The site on this DUF4325 domain-containing protein, from an unclassified Rhizobium, posed a mixed chemical problem. Its helices and loops set aliphatic and aromatic surfaces among amides and charges of both signs, so an antibody Fv had to cover nonpolar patches without stranding polar groups. Every statement about binding here came from a prediction for a modelled interface: structures and outcomes alike were computed, not measured.

Target sequence: MVKKISILDITGTPIWVSAADGQKVFDAISAALLAGEKVTLSFKGRERVITAFLNVVIGQLYAGRIPEEALANDLTYVDLGDGDQAKIDLVVENAKRYFAARTPAIS

Starting Fv, the first baseline: VH: QVQLKQSGPGLVQPSQSLSITCTVSGFPLSLGDSHWVRQSPGKGLEWLGVIDDDGDTAYNTPFTSRLSINKDNSKSQVFFKMNSLQSNDTAIYYCARPKNIFEHGIKYWGQGTLVTVSA VL: DILLTQSPVILSVSPGERVSFSCRASQSIDSYLHWYQQRTNGSPRLLIKYANQLADGIPSRFSGSGSGTDFTLSINSVESEDIADYYCQQSYDMPYTFGAGTKLELK

Structure prediction before any mutation:
């Protein structure tokens, strides 16, 4: 089953800067992924977004609660505007690096 | 370690522009947010805006028409510009940054720039 | 905008006493509340992040509690170096907002 989540429908604004709005989107994504659903996250209607918002929405997904294979295979981004994919990639890479640094390596 | 160094104090005439440069060391400017906060006797601590790691901004609503935040990653500098200053804009202006991309608590603060708008 | 109301305006205590600072939010902000100390002529100093987490380098006599709308900063044994103004700040939504502060002074 594929669940489409519209960021705009949850935030009610094309200006994506609020942690409160980001948390609502994160909660919807995480609940669906933990239920075993595939998620399509739509960026339609975005006029502005900052990485602080996407850290709440997307970056937090990598904190370890959600299986890595679900994040890799079951989460897809659609309706991206100019620069959105690059910003998502930056957020995901920085989140993965941050959470990996919390695990000691023994060689 | 991380240091935020601001350009010095300023005396500004009414209706003119304010510019402050924040030079960041010990932390990549391209990684994470840079905030601006001012402090005045009348309004206390007041968040003005933010520029993120790839240059997008968000401003507090009263300042949207006259505030511009920019940065130059190669110089490790954040630039604050505010137009049309009035006497109630007299304040200490701070640049400030969280410790990392996930923390909202603002760990690193500049020394502050006292800006006086003459009456 | 989310209003943060701090009380009291001034706290006067003797060295060694326990003191508590109150911050009340105009709506639930979950745990997105941070506490700062500001000494005369100094920049704000982060004490407590996310309501109850001690920031790096902050003495263990400082602690924070609360969630939702009611938050407390405590110093379990006041020292002379603690003479300062104390501010709460929310990051639940932009614009970030600060309380008006509580002044701590020695009797």
């Amino acid at each position: 089953m594929v669940k489409k989540i519209s960021i705009l429908d949850i935030t009610g604004t094309p200006i994506w800067v609020s942690a409160a709005d980001g948390q609502k989107v994160f909660d919807a994504i995480s609940a669906a992924l933990l239920a075993g659903e595939k998620v399509t996250l739509s960026f339609k209607g975005r006029e502005r977004v900052i990485t602080a918002f996407l850290n709440v929405v997307i970056g937090q997904l990598y904190a370890g609660r959600i299986p890595e294979e679900a994040l890799a295979n079951d989460l897809t981004y659609v309706d991206l505007g100019d620069g959105d994919q690059a910003k998502i990639d930056l957020v995901v890479e920085n989140a993965k690096r941050y959470f990996a640094a919390r695990t000691p390596a023994i060689s | 370690q991380v240091q935020l160094k601001q350009s010095g104090p300023g005396l500004v005439q009414p209706s003119q522009s304010l510019s402050i440069t924040c030079t960041v060391s010990g932390f990549p400017l391209s990684l994470g947010d840079s905030h601006w906060v001012r402090q005045s006797p009348g309004k206390g601590l007041e968040w003005l805006g933010v520029i993120d790691d790839d240059g997008d901004t968000a401003y507090n609503t009263p300042f949207t028409s006259r505030l511009s935040i920019n940065k130059d990653n190669s110089k490790s500098q954040v630039f604050f510009k505010m137009n049309s200053l009035q006497s109630n804009d007299t304040a200490i202006y701070y640049c400030a940054r969280p410790k990392n991309i996930f923390e909202h608590g603002i760990k690193y603060w500049g020394q502050g720039t006292l800006v006086t708008v003459s009456a | 905008d989310i209003l943060l109301t701090q009380s009291p305006v001034i706290l006067s205590v003797s060295p060694g006493e326990r003191v508590s600072f109150s911050c009340r939010a105009s709506q639930s902000i979950d745990s997105y509340l941070h506490w700062y100390q500001q000494r005369t002529n100094g920049s704000p100093r982060l004490l407590i992040k996310y309501a109850n987490q001690l920031a790096d380098g902050i003495p263990s006599r400082f602690s924070g509690s609360g969630s939702g709308t009611d938050f407390t900063l405590s110093i379990n044994s006041v020292e002379s170096e603690d003479i300062a103004d104390y501010y709460c700040q929310q990051s639940y939504d932009m614009p970030y907002t600060f309380g008006a502060g509580t002044k701590l002074e020695l009797k």

Binder residues are marked VH or VL and numbered sequentially along each chain, not by an antibody scheme; unmarked residues are the target's. Initially, CDR-H2 faced Ile50, Thr51 and Lys87, CDR-H3 lay against Asn55, Gly59 and the helix bearing Asn94 and Tyr98, and CDR-L3 reached Val17, Ala20 and Ile50.

The thing to know about the first step, VH p.Asp52Arg in CDR-H2, was that it weakened the predicted interaction. The aspartate had hydrogen-bonded to the Thr51 backbone and formed a salt bridge with Lys87. Arginine kept only the packing on Ile50 and brought its positive charge near Arg48, while VH Asp56 also lost its bridge to Lys87. Charge reversal probably cost more than new contacts elsewhere repaid.

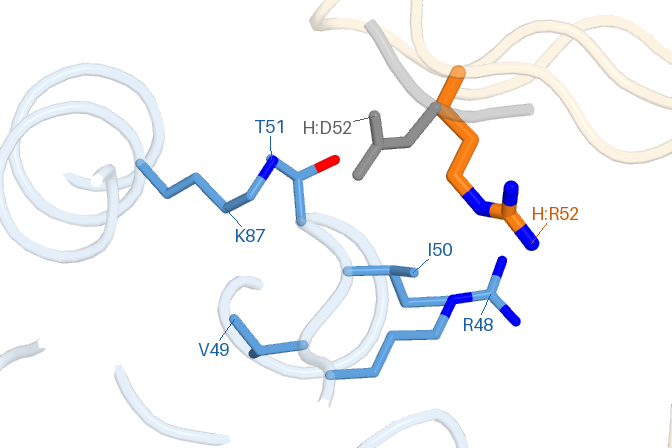
VH p.Asp52Arg near Arg48, Ile50, Thr51 and Lys87, with the old side chain gray, the new one orange and target residues blue. These views use one predicted model apiece and draw its polar contacts as dashes; only those that persist from model to model count as bonds in the text.

VH p.Asp56Asn on the target: probable impairment, and a large one. This CDR-H2 aspartate had paired with Lys87, whereas asparagine hardly reached it. Because the amide was similar in size but neutral, the result pointed to the importance of the charge.

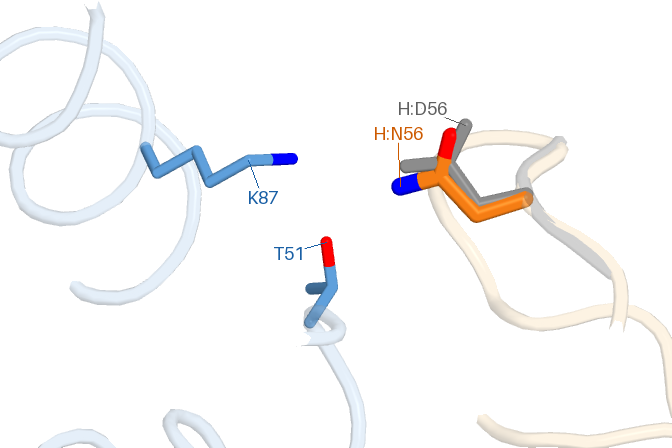
VH p.Asp56Asn beside Thr51 and Lys87, with the old binder superimposed on the new pose.

With VH p.Ala58Pro, the model suggested, the binder may well have bound just as before. The CDR-H2 alanine had only grazed Val17 and Arg48. Proline packed against Ile50, and VH Asn100 gained a hydrogen bond to Tyr98, but neither brought an evident benefit. Alanine stayed.

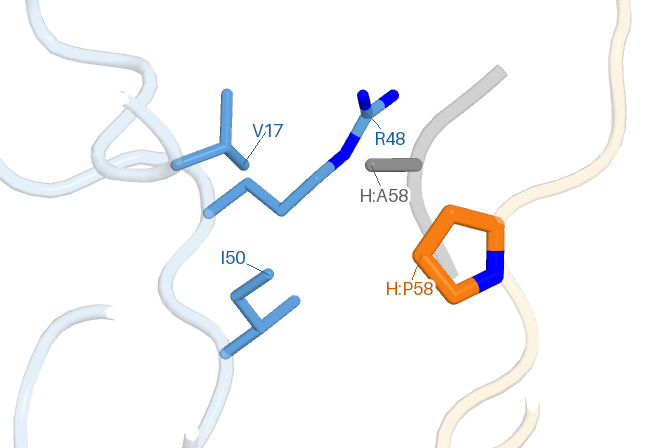
VH p.Ala58Pro with Val17, Arg48 and Ile50.

Predicted binding under VH p.Ile101Met, in CDR-H3, was preserved. Isoleucine had packed on Asn94 and made a backbone hydrogen bond to Asn55. The longer, flexible methionine spread over Asn55, Asn94, Ala95 and Tyr98 but lacked that bond, perhaps an even trade. The baseline stood.

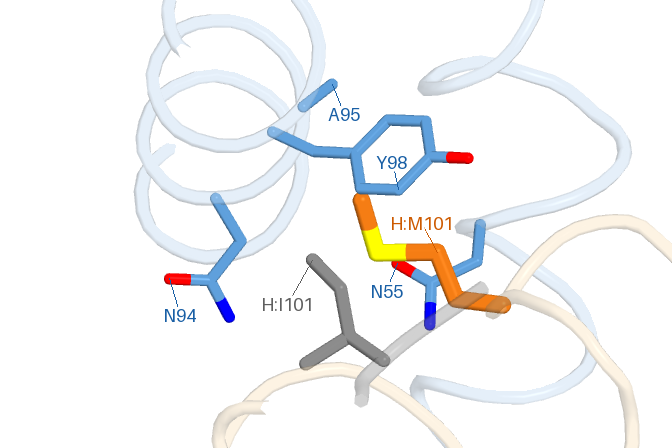
VH p.Ile101Met among Asn55, Asn94, Ala95 and Tyr98.

For the binder carrying VH p.Asp54Ser, the computed association was on par with the baseline. A CDR-H2 salt bridge to Lys87 gave way to simple packing against that lysine. With VH Asp52 and VH Asp56 still present, this charge seemed dispensable, though serine was not adopted.

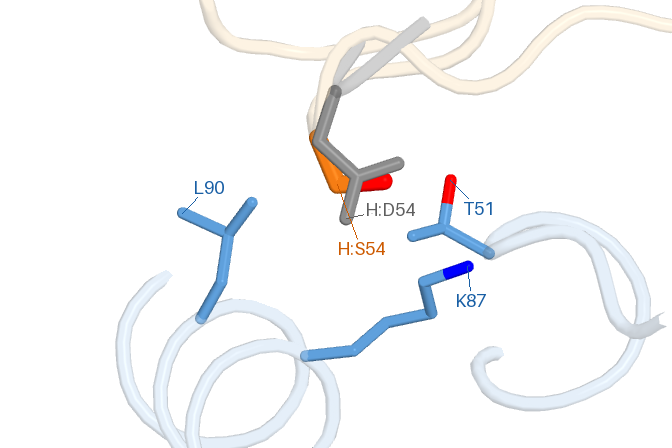
VH p.Asp54Ser near Thr51, Lys87 and Leu90.

Following VH p.Asp53Pro, the binder was expected to bind more tightly. The aspartate had rested on Thr51 and hydrogen-bonded to it. Proline gave up the bond, kept the packing and reached Leu90, while VH Asp54 settled against Lys87 and VL Asp93 against Ala20. A nonpolar ring plausibly suited the leucine better and may have stiffened CDR-H2. This variant became the baseline.

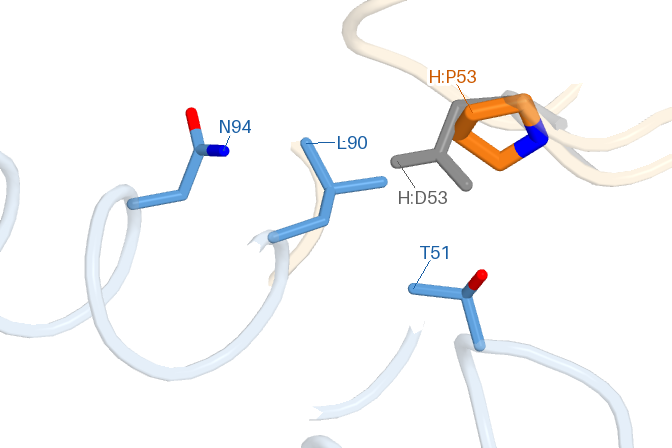
VH p.Asp53Pro with Thr51, Leu90 and Asn94.

The point about VH p.His104Trp was that it left the modelled interaction essentially unchanged. The CDR-H3 histidine had made little contact, whereas the larger indole packed on Val17, Ala19, Ala52 and Val56. However, VH Pro53 came off Leu90 and VL Tyr32 lost its hydrogen bond to Gln23, so accommodating the bulk may have cancelled the gain. Histidine remained.

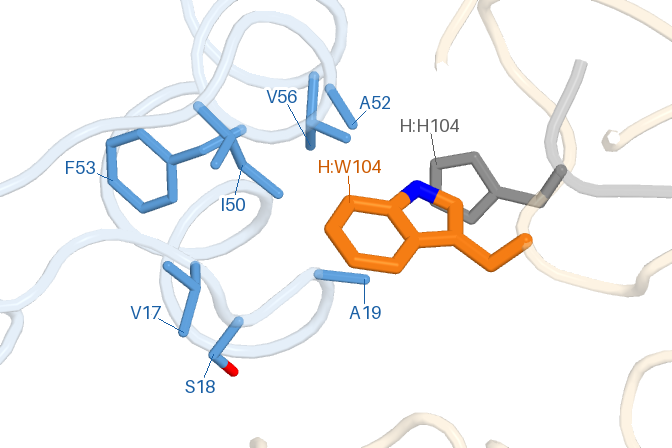
VH p.His104Trp among Val17, Ala19, Ala52 and Val56.

VL p.Ser91Val at this site: a probable severe impairment. The CDR-L3 serine had merely brushed Ala19, and the valine variant could not be placed reliably on the target. A branched side chain might have disturbed the loop, but the contacts offered no explanation.

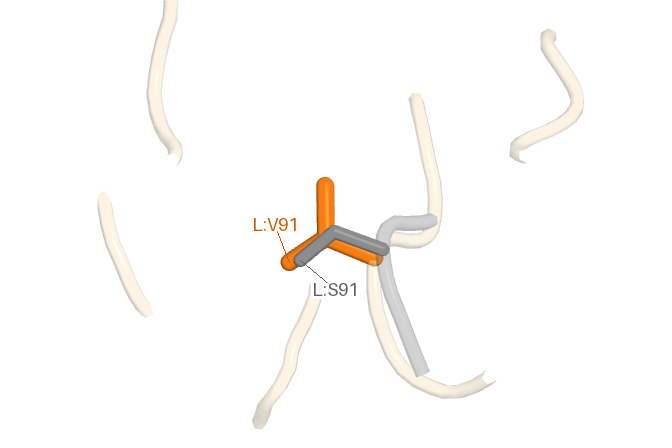
VL p.Ser91Val, with the variant superimposed on the earlier design's pose and no target residue close enough to be drawn.

With VL p.Asp30Arg, the binder may well have bound more avidly, according to the prediction. The CDR-L1 aspartate had scarcely touched Gln23. Arginine lay along that glutamine and formed a salt bridge with Asp27, apparently supplying both the reach and the complementary charge for this helix. It joined VH Pro53 in the baseline.

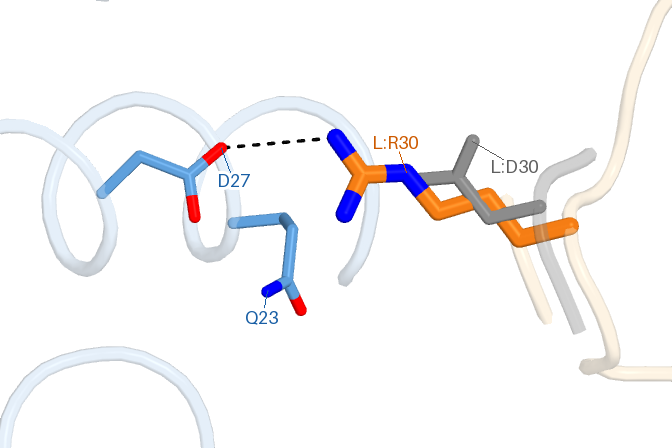
VL p.Asp30Arg beside Gln23 and Asp27.

Computed binding under VH p.Asp54Ser, tested again on this baseline, was maintained. Serine replaced the packing and salt bridge at Lys87 with a hydrogen bond, while VH Asp33 gained a bond to Thr51 and VH Asp52 lost one. A small neutral polar group again seemed sufficient, but the aspartate was retained.

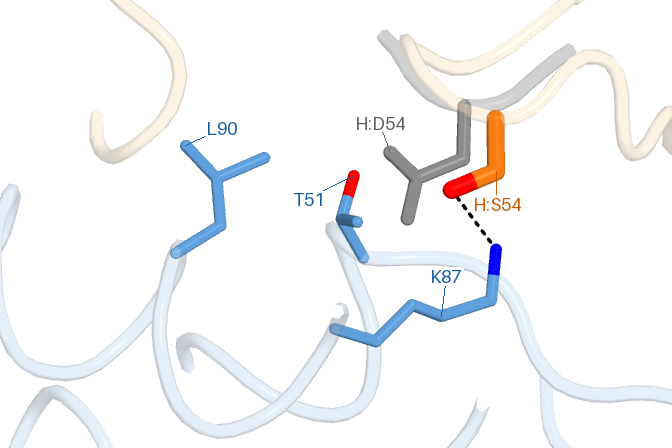
VH p.Asp54Ser on the later baseline, with Thr51, Lys87 and Leu90.

For the binder carrying VL p.Tyr92Gln, association was predicted to be strongly disfavored relative to the baseline. Like the CDR-L3 tyrosine, glutamine packed on Ala20 and made backbone-to-backbone hydrogen bonds with Ala19 and Ala20. The losses lay elsewhere, including the VL Arg30 bridge to Asp27 and VL Met94 packing on Ser18. The ring may therefore have helped position its neighbours.

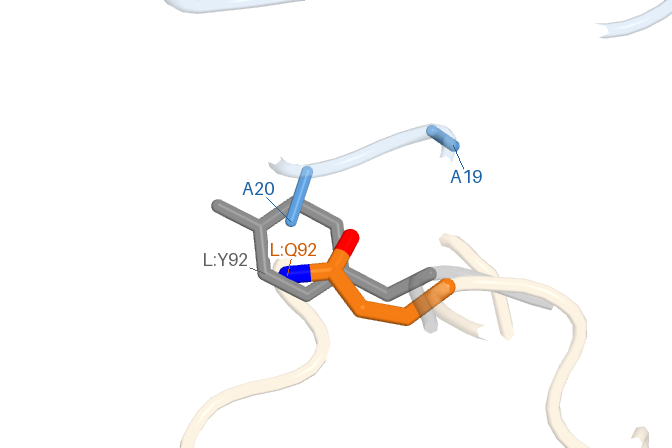
VL p.Tyr92Gln against Ala19 and Ala20.

Following VL p.Tyr92Met, the binder was expected to bind less tightly, though the drop was smaller than with glutamine. Contacts with Ala19 and Ala20 again survived, but VL Asp93 left Ala20 and VH Asn100 left Tyr98. Nonpolar bulk perhaps replaced part of the ring's role, although local contacts could not explain the difference. Tyrosine stayed.

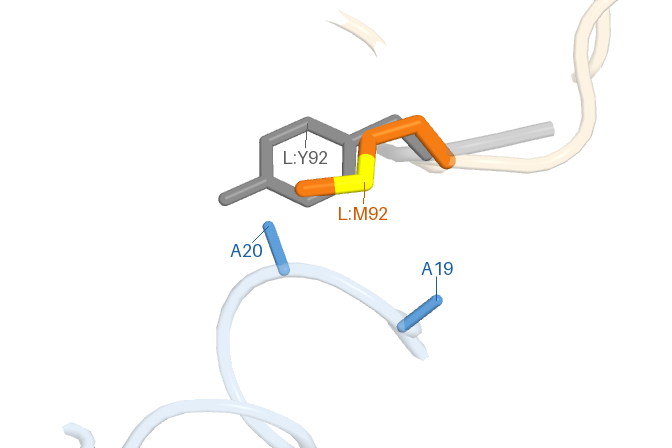
VL p.Tyr92Met against Ala19 and Ala20.

What mattered about VH p.Phe102Met was that it strengthened the predicted interaction. The CDR-H3 phenylalanine had packed on Asn55, Gly59, Asn94, Ala95 and Tyr98. Methionine released Asn94, kept the rest and added Gln60 and Phe99, while VH Asn100 gained a hydrogen bond to Asn94. A flexible thioether probably fitted between these helices better than a rigid ring. The substitution entered the baseline.

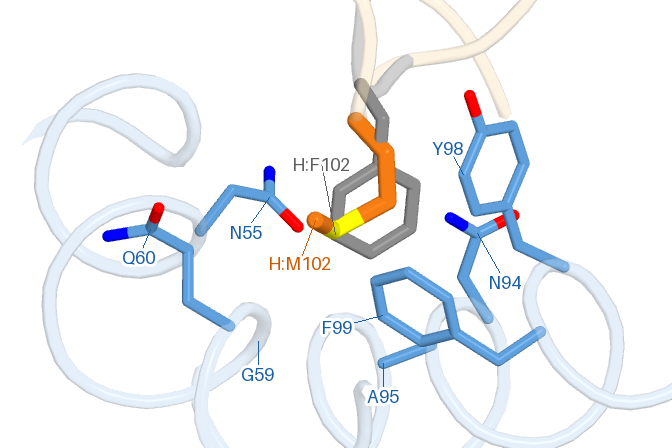
VH p.Phe102Met among Asn55, Gly59, Gln60, Ala95, Tyr98 and Phe99.

VH p.Asp56Tyr on the target: a probable large impairment. The salt bridge to Lys87 disappeared, and tyrosine only skimmed Arg48, Val49 and Ile50. Hydrogen bonds from VH Asp33 to Thr51 and VH Asn100 to Asn94 also went. As with asparagine, the missing carboxylate was the likeliest cause, and the substitution was dropped.

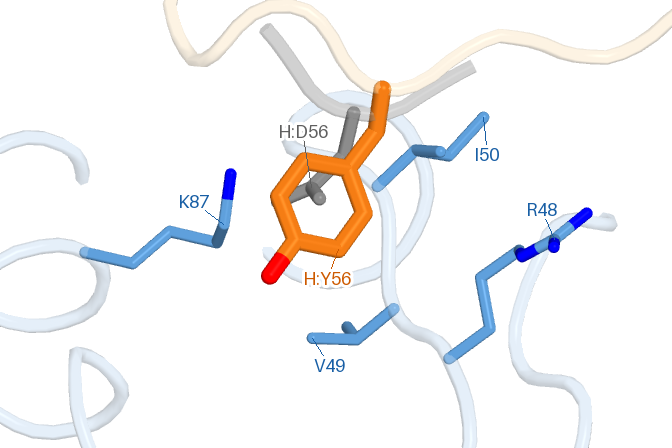
VH p.Asp56Tyr near Arg48, Val49, Ile50 and Lys87.

With VL p.Met94Ile, the modelled binder may well have bound much as before. Both side chains packed on Val17 and Ser18, suggesting that this CDR-L3 position tolerated either nonpolar shape. VL Asp93 lost its contact with Ala20 at no apparent cost. Methionine was kept.

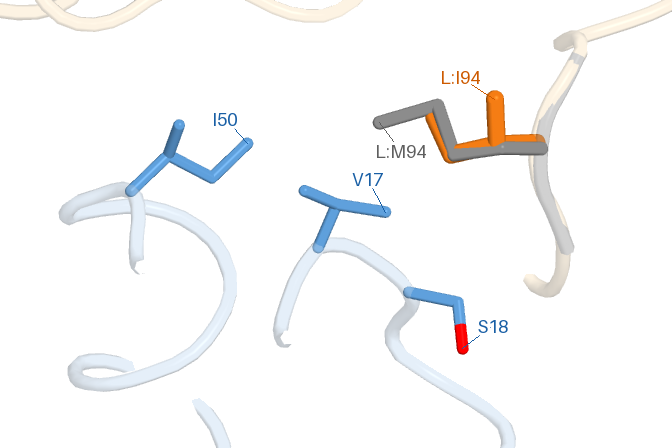
VL p.Met94Ile with Val17, Ser18 and Ile50.

The best design carried VH p.Asp53Pro + VH p.Phe102Met + VL p.Asp30Arg. It was predicted to bind far better than the start, with a confidently modelled interface.

Final sequence: VH: QVQLKQSGPGLVQPSQSLSITCTVSGFPLSLGDSHWVRQSPGKGLEWLGVIDPDGDTAYNTPFTSRLSINKDNSKSQVFFKMNSLQSNDTAIYYCARPKNIMEHGIKYWGQGTLVTVSA VL: DILLTQSPVILSVSPGERVSFSCRASQSIRSYLHWYQQRTNGSPRLLIKYANQLADGIPSRFSGSGSGTDFTLSINSVESEDIADYYCQQSYDMPYTFGAGTKLELK

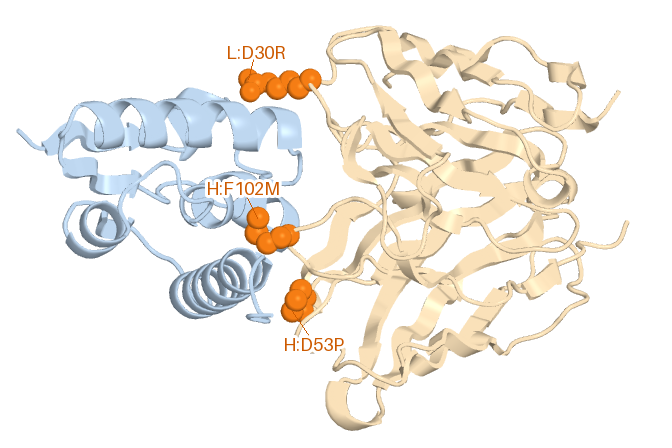
The whole final complex, with the target pale blue, the binder pale orange and side chains differing from the start shown as orange spheres.

Overall, the predictions favored matching charge locally: aspartate at VH 52 and especially VH 56 opposite Lys87, and arginine at VL 30 opposite Asp27. They favored proline at VH 53 against Thr51 and Leu90, flexible methionine at VH 102 between the Gly59 and Tyr98 helices, and aromatic tyrosine at VL 92, whose backbone bonded to Ala19 and Ala20. Small serine was the safer choice at VL 91. The alternatives tried at VH 54, 58, 101 and 104 and VL 94 were tolerated without gain, so extra packing alone was a poor guide. The changes to avoid, by these predictions, were a positive charge at VH 52 near Arg48, a neutral side chain at VH 56, valine at VL 91 and loss of the ring at VL 92.